# Designing a minibinder for archaeal ribosomal protein uL23

The target is uL23, a protein of the large ribosomal subunit, here from Archaea. The sequence used may cover just one domain of it.

Target sequence: MIIFPVTTEKAINQISKNNTLVFQVEKDKTKQDIKKFIEEEYKVKVESVNVLNNFSNKKIAYVKLKKEFSALDLASKLKIL

Starting binder, 75 residues: GELVRRYEEQLRVLIRDQVEKAGRRKGWSEEEKRRRVEELLRYLEEYAERARGKSDEEMFEIFEDLMFDVMDILN

The two are predicted to dock like this:
């Protein structure tokens, strides 16, 4: 699966505000596809995934981690911060 | 326009789902969930009005801001 971190100021603010990372993903990926990939790739547990299609063939995923896992720590590993 | 309506449909589904999930976590009654959905749908109407006539990119940014606001309010 190809994913790119979204690093706009508003997306970065979600890390501390909501324990949430924002990714651009391939348009054909479901919430379940994204959850499974993130959990397996980064060894975390995902509480929820929300998606927003921008209708220009881009899908943005908002991935909230369970309380036991830190989006800030993951963001550091991904060199987003 | 047609694009604004498509975003609205997407956000209505998301709002209902997010309130249901937040309500399960926080122990909200059905009445509390209903009131929060109604409030957030009013926000959606305001954002949709701001988005009318904007470029495709500006329109997306407006609805993304609503997404962030919903997450902040419910979490």
């Amino acid at each position: 699966m190809i994913i790119f971190p979204v690093t706009t100021e508003k997306a970065i603010n979600q890390i501390s505000k909501n324990n949430t990372l924002v990714f651009q993903v391939e348009k054909d990926k479901t919430k379940q596809d994204i959850k499974k990939f993130i959990e397996e790739e980064y060894k975390v547990k995902v509480e929820s995934v929300n998606v927003l299609n921008n209708f220009s063939n881009k899908k943005i995923a908002y991935v909230k981690l369970k309380k036991e896992f830190s989006a800030l720590d993951l963001a550091s590993k991904l060199k987003i911060l | 326009g047609e694009l604004v309506r498509r975003y609205e449909e997407q956000l209505r589904v998301l709002i209902r789902d997010q309130v249901e999930k937040a309500g399960r976590r926080k122990g909200w009654s059905e009445e509390e969930k209903r009131r929060r959905v109604e409030e957030l749908l009013r926000y959606l109407e305001e954002y949709a009005e701001r988005a009318r006539g904007k470029s495709d990119e500006e329109m997306f940014e407006i609805f993304e801001d609503l997404m962030f606001d919903v997450m902040d309010i419910l979490n």

The site on the target has two sides. One is helical and largely polar, with Lys10, Ala11, Gln14, Lys17 and Asn18. The other consists of strands carrying Asn50, Leu52, Asn53, Ile60, Tyr62 and Lys64, together with a loop carrying Asn54 and Phe55. The binder meets this surface mainly through its first and third helices.

All structures here are predicted, and every verdict on binding is computed from them rather than measured. Each step edits the incumbent, the best design so far, and is compared with it.

1. Gln10, in the binder's first helix, lies against target Leu52 and Asn53 and hydrogen bonds to the Asn53 backbone. Does the binder attach better after Q10K? No, it is predicted to attach far less well. No reliable binding pose emerges, so there are no new contacts to read. Lysine is of similar length but swaps a neutral amide for a charged amine, probably a poor substitute against that backbone.

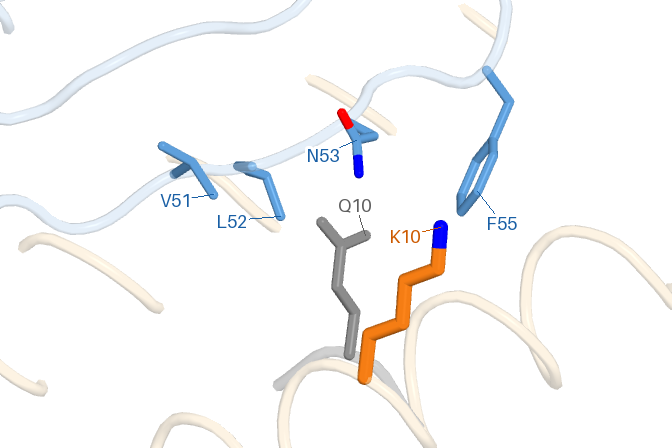
Q10K overlaid on the earlier pose, with the old side chain in gray, the new one in orange, and target Val51, Leu52, Asn53 and Phe55 in blue. These views use one predicted model apiece and draw its polar contacts as dashes; a bond that most other predictions lack is treated as absent in the text.

2. The binder ends in a loop at Asn75, which hydrogen bonds to target Lys64. Which way does binding move with N75L? Downward, in the prediction, and the binder's placement becomes uncertain. A leucine side chain cannot form that hydrogen bond, which may account for the decline.

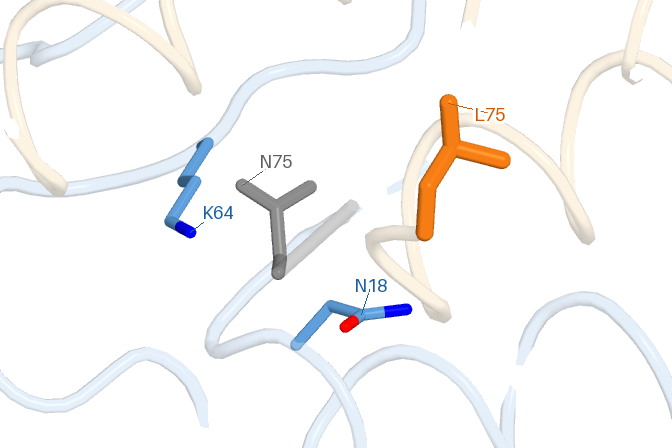
N75L overlaid on the earlier pose, near target Asn18 and Lys64.

3. Q10H puts a polar ring where the binder's glutamine meets target Leu52 and Asn53. Does the variant gain or lose affinity? It loses predicted affinity, and its pose is unreliable. Histidine can donate and accept hydrogen bonds, but its rigid ring may not bring them to where the glutamine amide reaches.

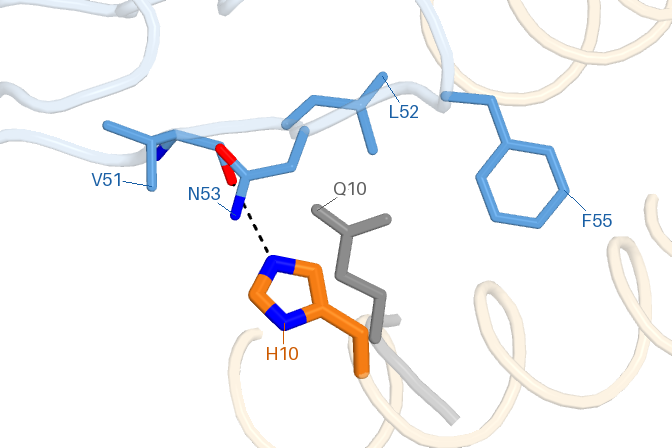
Q10H beside target Val51, Leu52, Asn53 and Phe55.

4. Q10W replaces the same glutamine, bonded to the backbone of target Asn53, with the largest side chain. Does this give the target a stronger partner? No, a far weaker one is predicted. The model finds no convincing arrangement, plausibly because the indole is too bulky to sit so close to the strand.

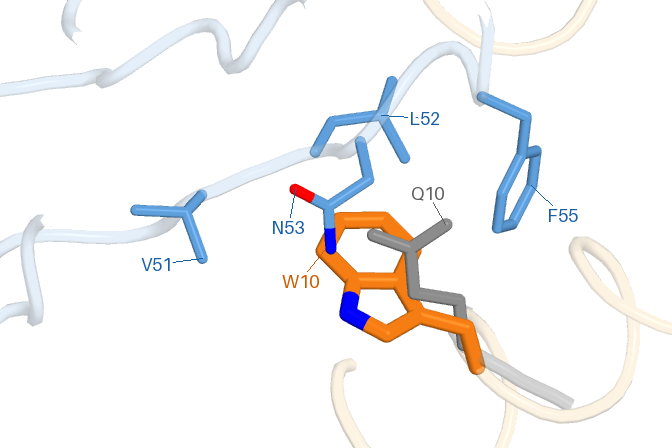
Q10W superimposed on the earlier pose, with target Leu52, Asn53 and Phe55.

5. Phe68, in the binder's third helix, nestles among target Lys10, Ala11, Gln14 and Tyr62. Does F68Y retain, exceed or fall short of the incumbent's binding? It exceeds it in the prediction and becomes the incumbent. Tyr68 touches the same residues, so the contacts alone do not explain the gain. Its hydroxyl may suit these partly polar surroundings while the ring preserves the packing.

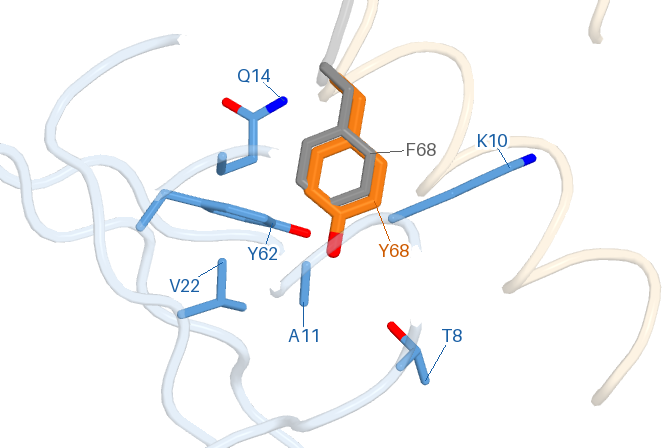
F68Y among target Thr8, Lys10, Ala11, Gln14, Val22 and Tyr62.

6. Leu3, early in the binder's first helix, rests on target Phe55. Does the binder attach better after L3F? No, its modelled attachment is poorer. Phe3 still meets Phe55, but other contacts shift. Binder Leu14 takes over from Met67 against target Asn50, binder Asp56 takes over from Gln10 against Phe55, and binder Lys21 leaves the like charge of target Lys31. The larger ring may nudge the binder into a less favorable fit overall.

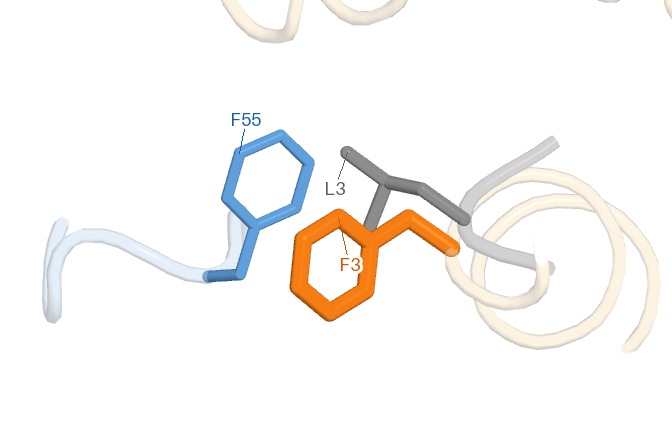
L3F next to target Phe55.

7. In the incumbent, Gln10 touches target Phe55 as well as Leu52 and Asn53, and keeps its backbone hydrogen bond. In which direction does Q10S move binding? Steeply downward, by computation, with no dependable pose. Serine is polar too, but probably too short to reach the backbone or fill the space.

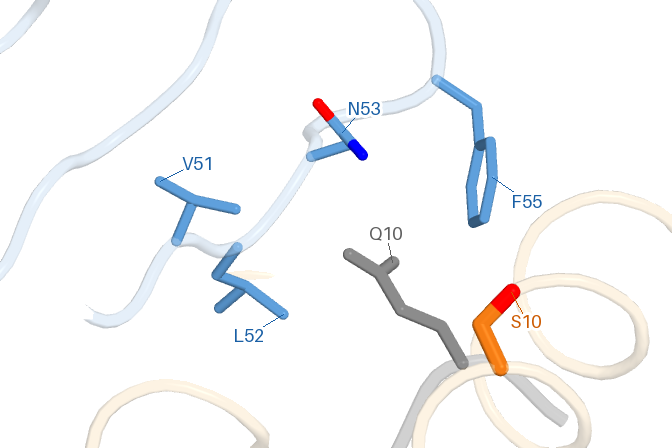
Q10S overlaid on the earlier pose, with target Leu52, Asn53 and Phe55.

8. Y68G removes the binder ring that lies among target Lys10, Ala11, Gln14 and Tyr62. Is affinity gained or lost? A great deal of predicted affinity is lost, and the binder cannot be placed with confidence. Glycine likely leaves a hollow at the interface, and its flexibility may also loosen the third helix.

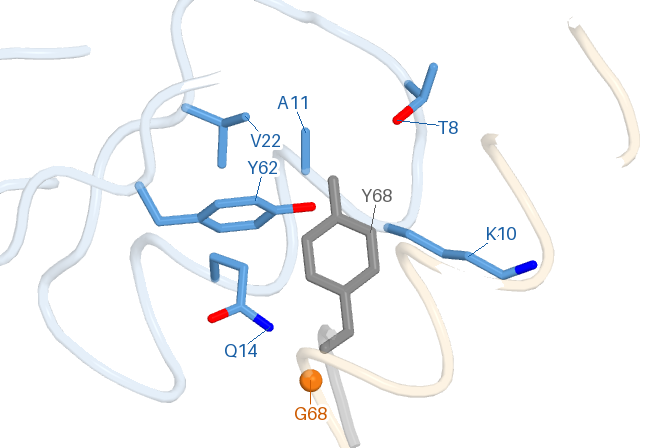
Y68G among target Lys10, Ala11, Gln14 and Tyr62.

9. Asp72, late in the binder's third helix, forms a salt bridge with target Lys17 and hydrogen bonds to Gln14 and Asn18. Does D72S offer the target a stronger partner? No, the expected partner is much weaker, and its pose is in doubt. A neutral hydroxyl presumably cannot replace a carboxylate that organizes this whole polar cluster.

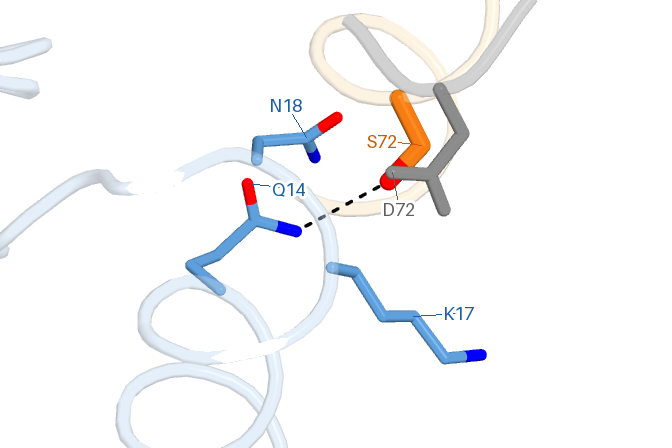
D72S facing target Gln14, Lys17 and Asn18.

10. Binder Arg6, in the first helix, leans on target Phe55, while binder Phe60, in the third, covers target Leu52, Asn54 and Ile60. Does R6V/F60M match, surpass or fall short of the incumbent? Its computed binding falls far short, with no trustworthy pose. Valine shortens one side chain and methionine removes the other's flat ring, so either edit, or both, could be responsible.

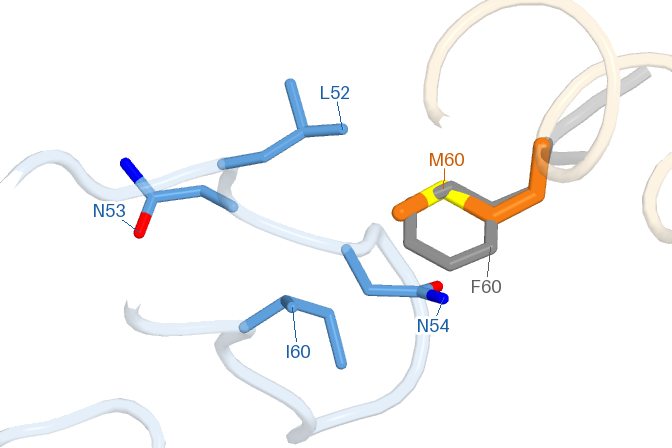
The F60M edit beside target Leu52, Asn53, Asn54 and Ile60.

11. Asp65, in the binder's third helix, lies against target Lys10 and forms a salt bridge with it. Is attachment better after D65S? No, it is predicted to be worse. Ser65 only grazes the lysine, and binder Glu64 picks up a contact with target Leu52. That addition apparently does not make up for the missing charge pair.

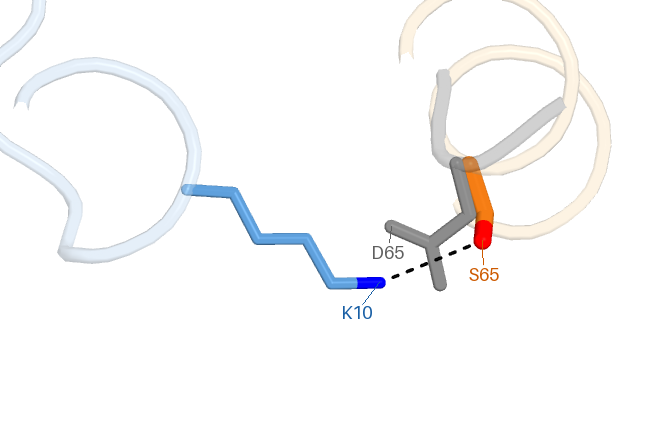
D65S next to target Lys10.

12. Q10M places a side chain of similar size where the binder's glutamine meets target Leu52, Asn53 and Phe55. Which way does binding go? Sharply downward in the model, which settles on no clear pose. Methionine has the reach but lacks the amide, suggesting that the hydrogen bond to the Asn53 backbone matters beyond simply filling the space.

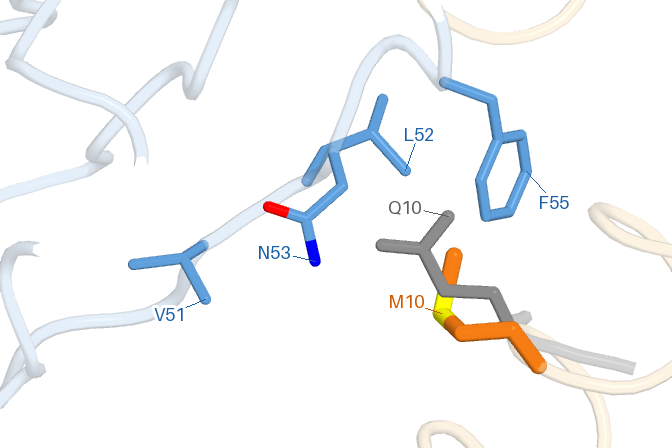
Q10M superimposed on the earlier pose, with target Leu52, Asn53 and Phe55.

13. F60Y adds a hydroxyl to the binder ring that covers target Leu52, Asn54 and Ile60. Does the variant gain or lose affinity? It is predicted to lose heavily, and its placement is unresolved. Unlike binder position 68, this ring faces a mostly hydrophobic patch, where a hydroxyl may be crowded or buried without a partner.

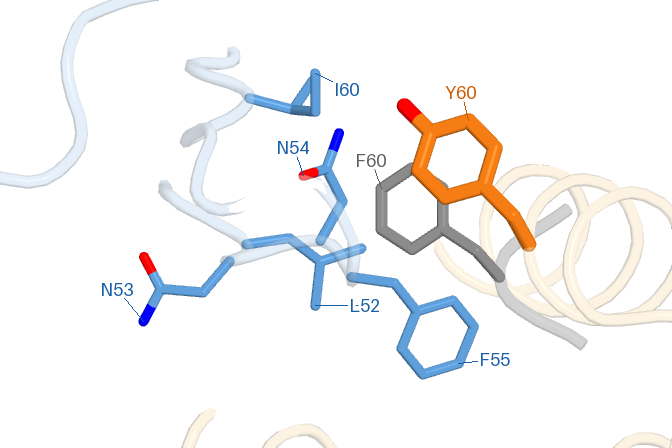
F60Y beside target Leu52, Asn53, Asn54, Phe55 and Ile60.

14. In the binder's third helix, Met67 touches target Asn50 and Tyr62, and Tyr68 touches target Lys10, Ala11, Gln14 and Tyr62. Does M67D/Y68S make a stronger partner? No, a far weaker one by prediction, without a credible pose. Both edits trade large side chains for small polar ones, probably stripping the packing around Tyr62, though their separate shares are unknown.

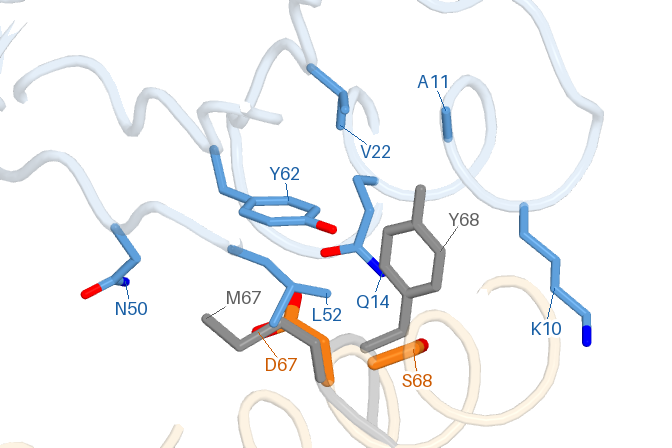
M67D/Y68S overlaid on the earlier pose, with target Lys10, Ala11, Gln14, Asn50 and Tyr62.

15. Arg36 sits in the binder's second helix and has no lasting contact with the target. Does R36H retain, exceed or fall short of the incumbent's binding? It exceeds it, as computed, and is carried forward with F68Y. His36 also makes no lasting contact, and binder Met67 loses touch with target Asn50. The contacts do not explain the improvement, which might arise within the binder's own fold.

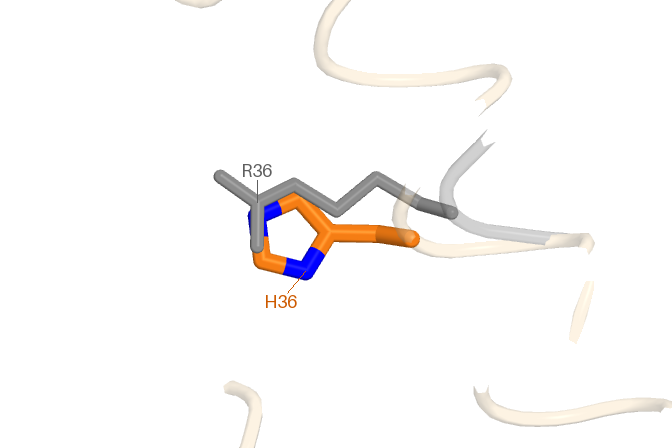
R36H, with no target residue near enough to draw.

16. D65E lengthens the binder side chain that forms a salt bridge with target Lys10. Does the binder attach better than before? No, it is expected to attach less well. Glu65 keeps the salt bridge, so no lost contact accounts for the result. The longer, more flexible side chain may be costlier to hold in place.

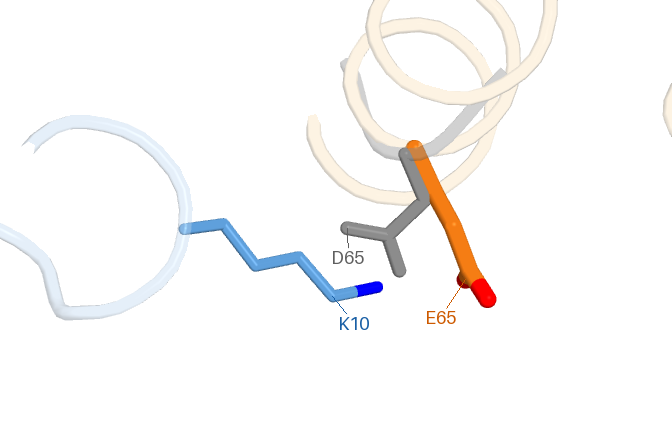
D65E next to target Lys10.

17. Binder Phe60 still covers target Leu52, Asn54 and Ile60. Which way does F60Y move binding now that the incumbent carries His36? Far downward again in the prediction, with no reliable pose. The repeat supports the inference that this patch has no good place for a hydroxyl.

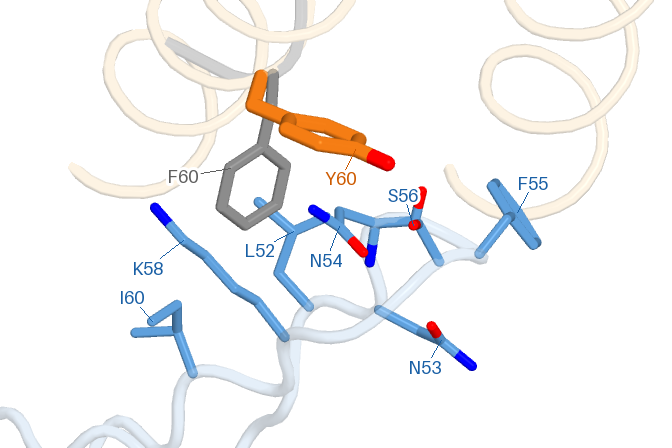
F60Y overlaid on the earlier pose, with target Leu52, Asn54, Phe55, Lys58 and Ile60.

18. In the binder's first helix, Leu14 only brushes target Asn50 and Val51, while Gln18 lies against Asn50 and hydrogen bonds to it. Does L14V/Q18M gain or lose affinity? It gains a great deal of predicted affinity and becomes the incumbent. Val14 lightly touches Val51, and Met18 rests on Asn50 without the hydrogen bond. Nearby, binder Asp17 gains a salt bridge with target Lys31, and binder Lys21 now meets target Ser48 and hydrogen bonds to the Val49 backbone. The pair may let the helix settle more closely along the strand, but neither edit can be credited alone.

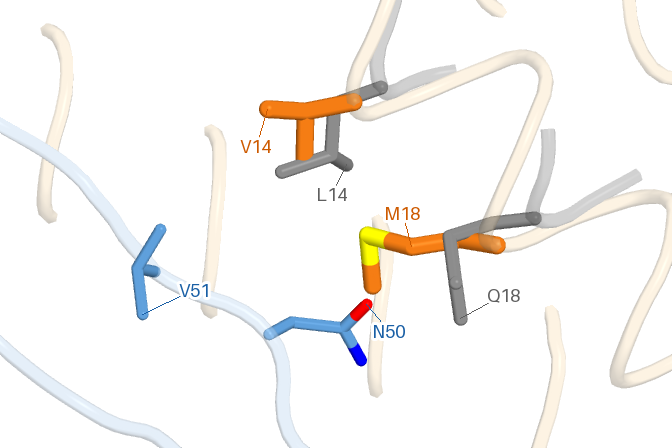
L14V/Q18M beside target Asn50 and Val51.

The best design overall carries L14V/Q18M/R36H/F68Y. It is predicted to bind far better than the starting design, and its interface is modelled with confidence.

Final sequence: GELVRRYEEQLRVVIRDMVEKAGRRKGWSEEEKRRHVEELLRYLEEYAERARGKSDEEMFEIFEDLMYDVMDILN

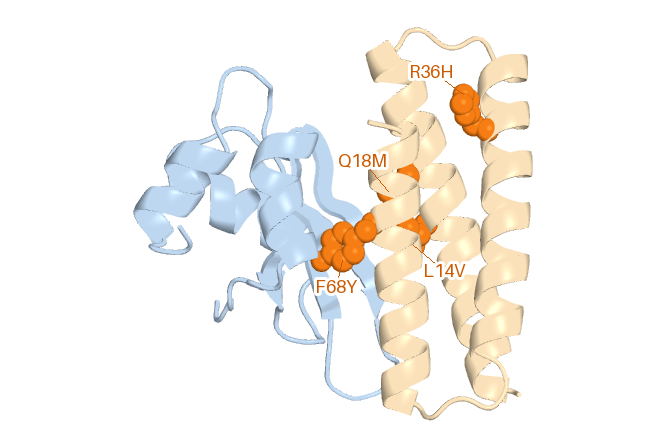
The whole final complex, with the target in pale blue, the binder in pale orange, and side chains that differ from the start as orange spheres.

What, then, does this target want from a binder? Along the first helix, the predictions favor glutamine at position 10, bonded to the backbone of target Asn53, over lysine, histidine, tryptophan, serine or methionine. They prefer leucine to phenylalanine at position 3, against target Phe55. They also favor Val14 and Met18 as a pair, with binder Asp17 and Lys21 extending the polar contacts. Away from the interface, histidine is preferred to arginine at binder position 36, for reasons that remain unclear.

Along the third helix, the predictions favor rings matched to their surroundings: Phe60 on the hydrophobic patch of target Leu52 and Ile60, and Tyr68 between the target's helix and its Tyr62. They favor aspartates at binder positions 65 and 72, opposite target Lys10 and Lys17, and asparagine over leucine at the chain's end. The changes they count against are replacing the amide of Gln10, adding a hydroxyl to Phe60, removing the ring at position 68, trading either aspartate for serine, and lengthening Asp65 even when its charge is kept.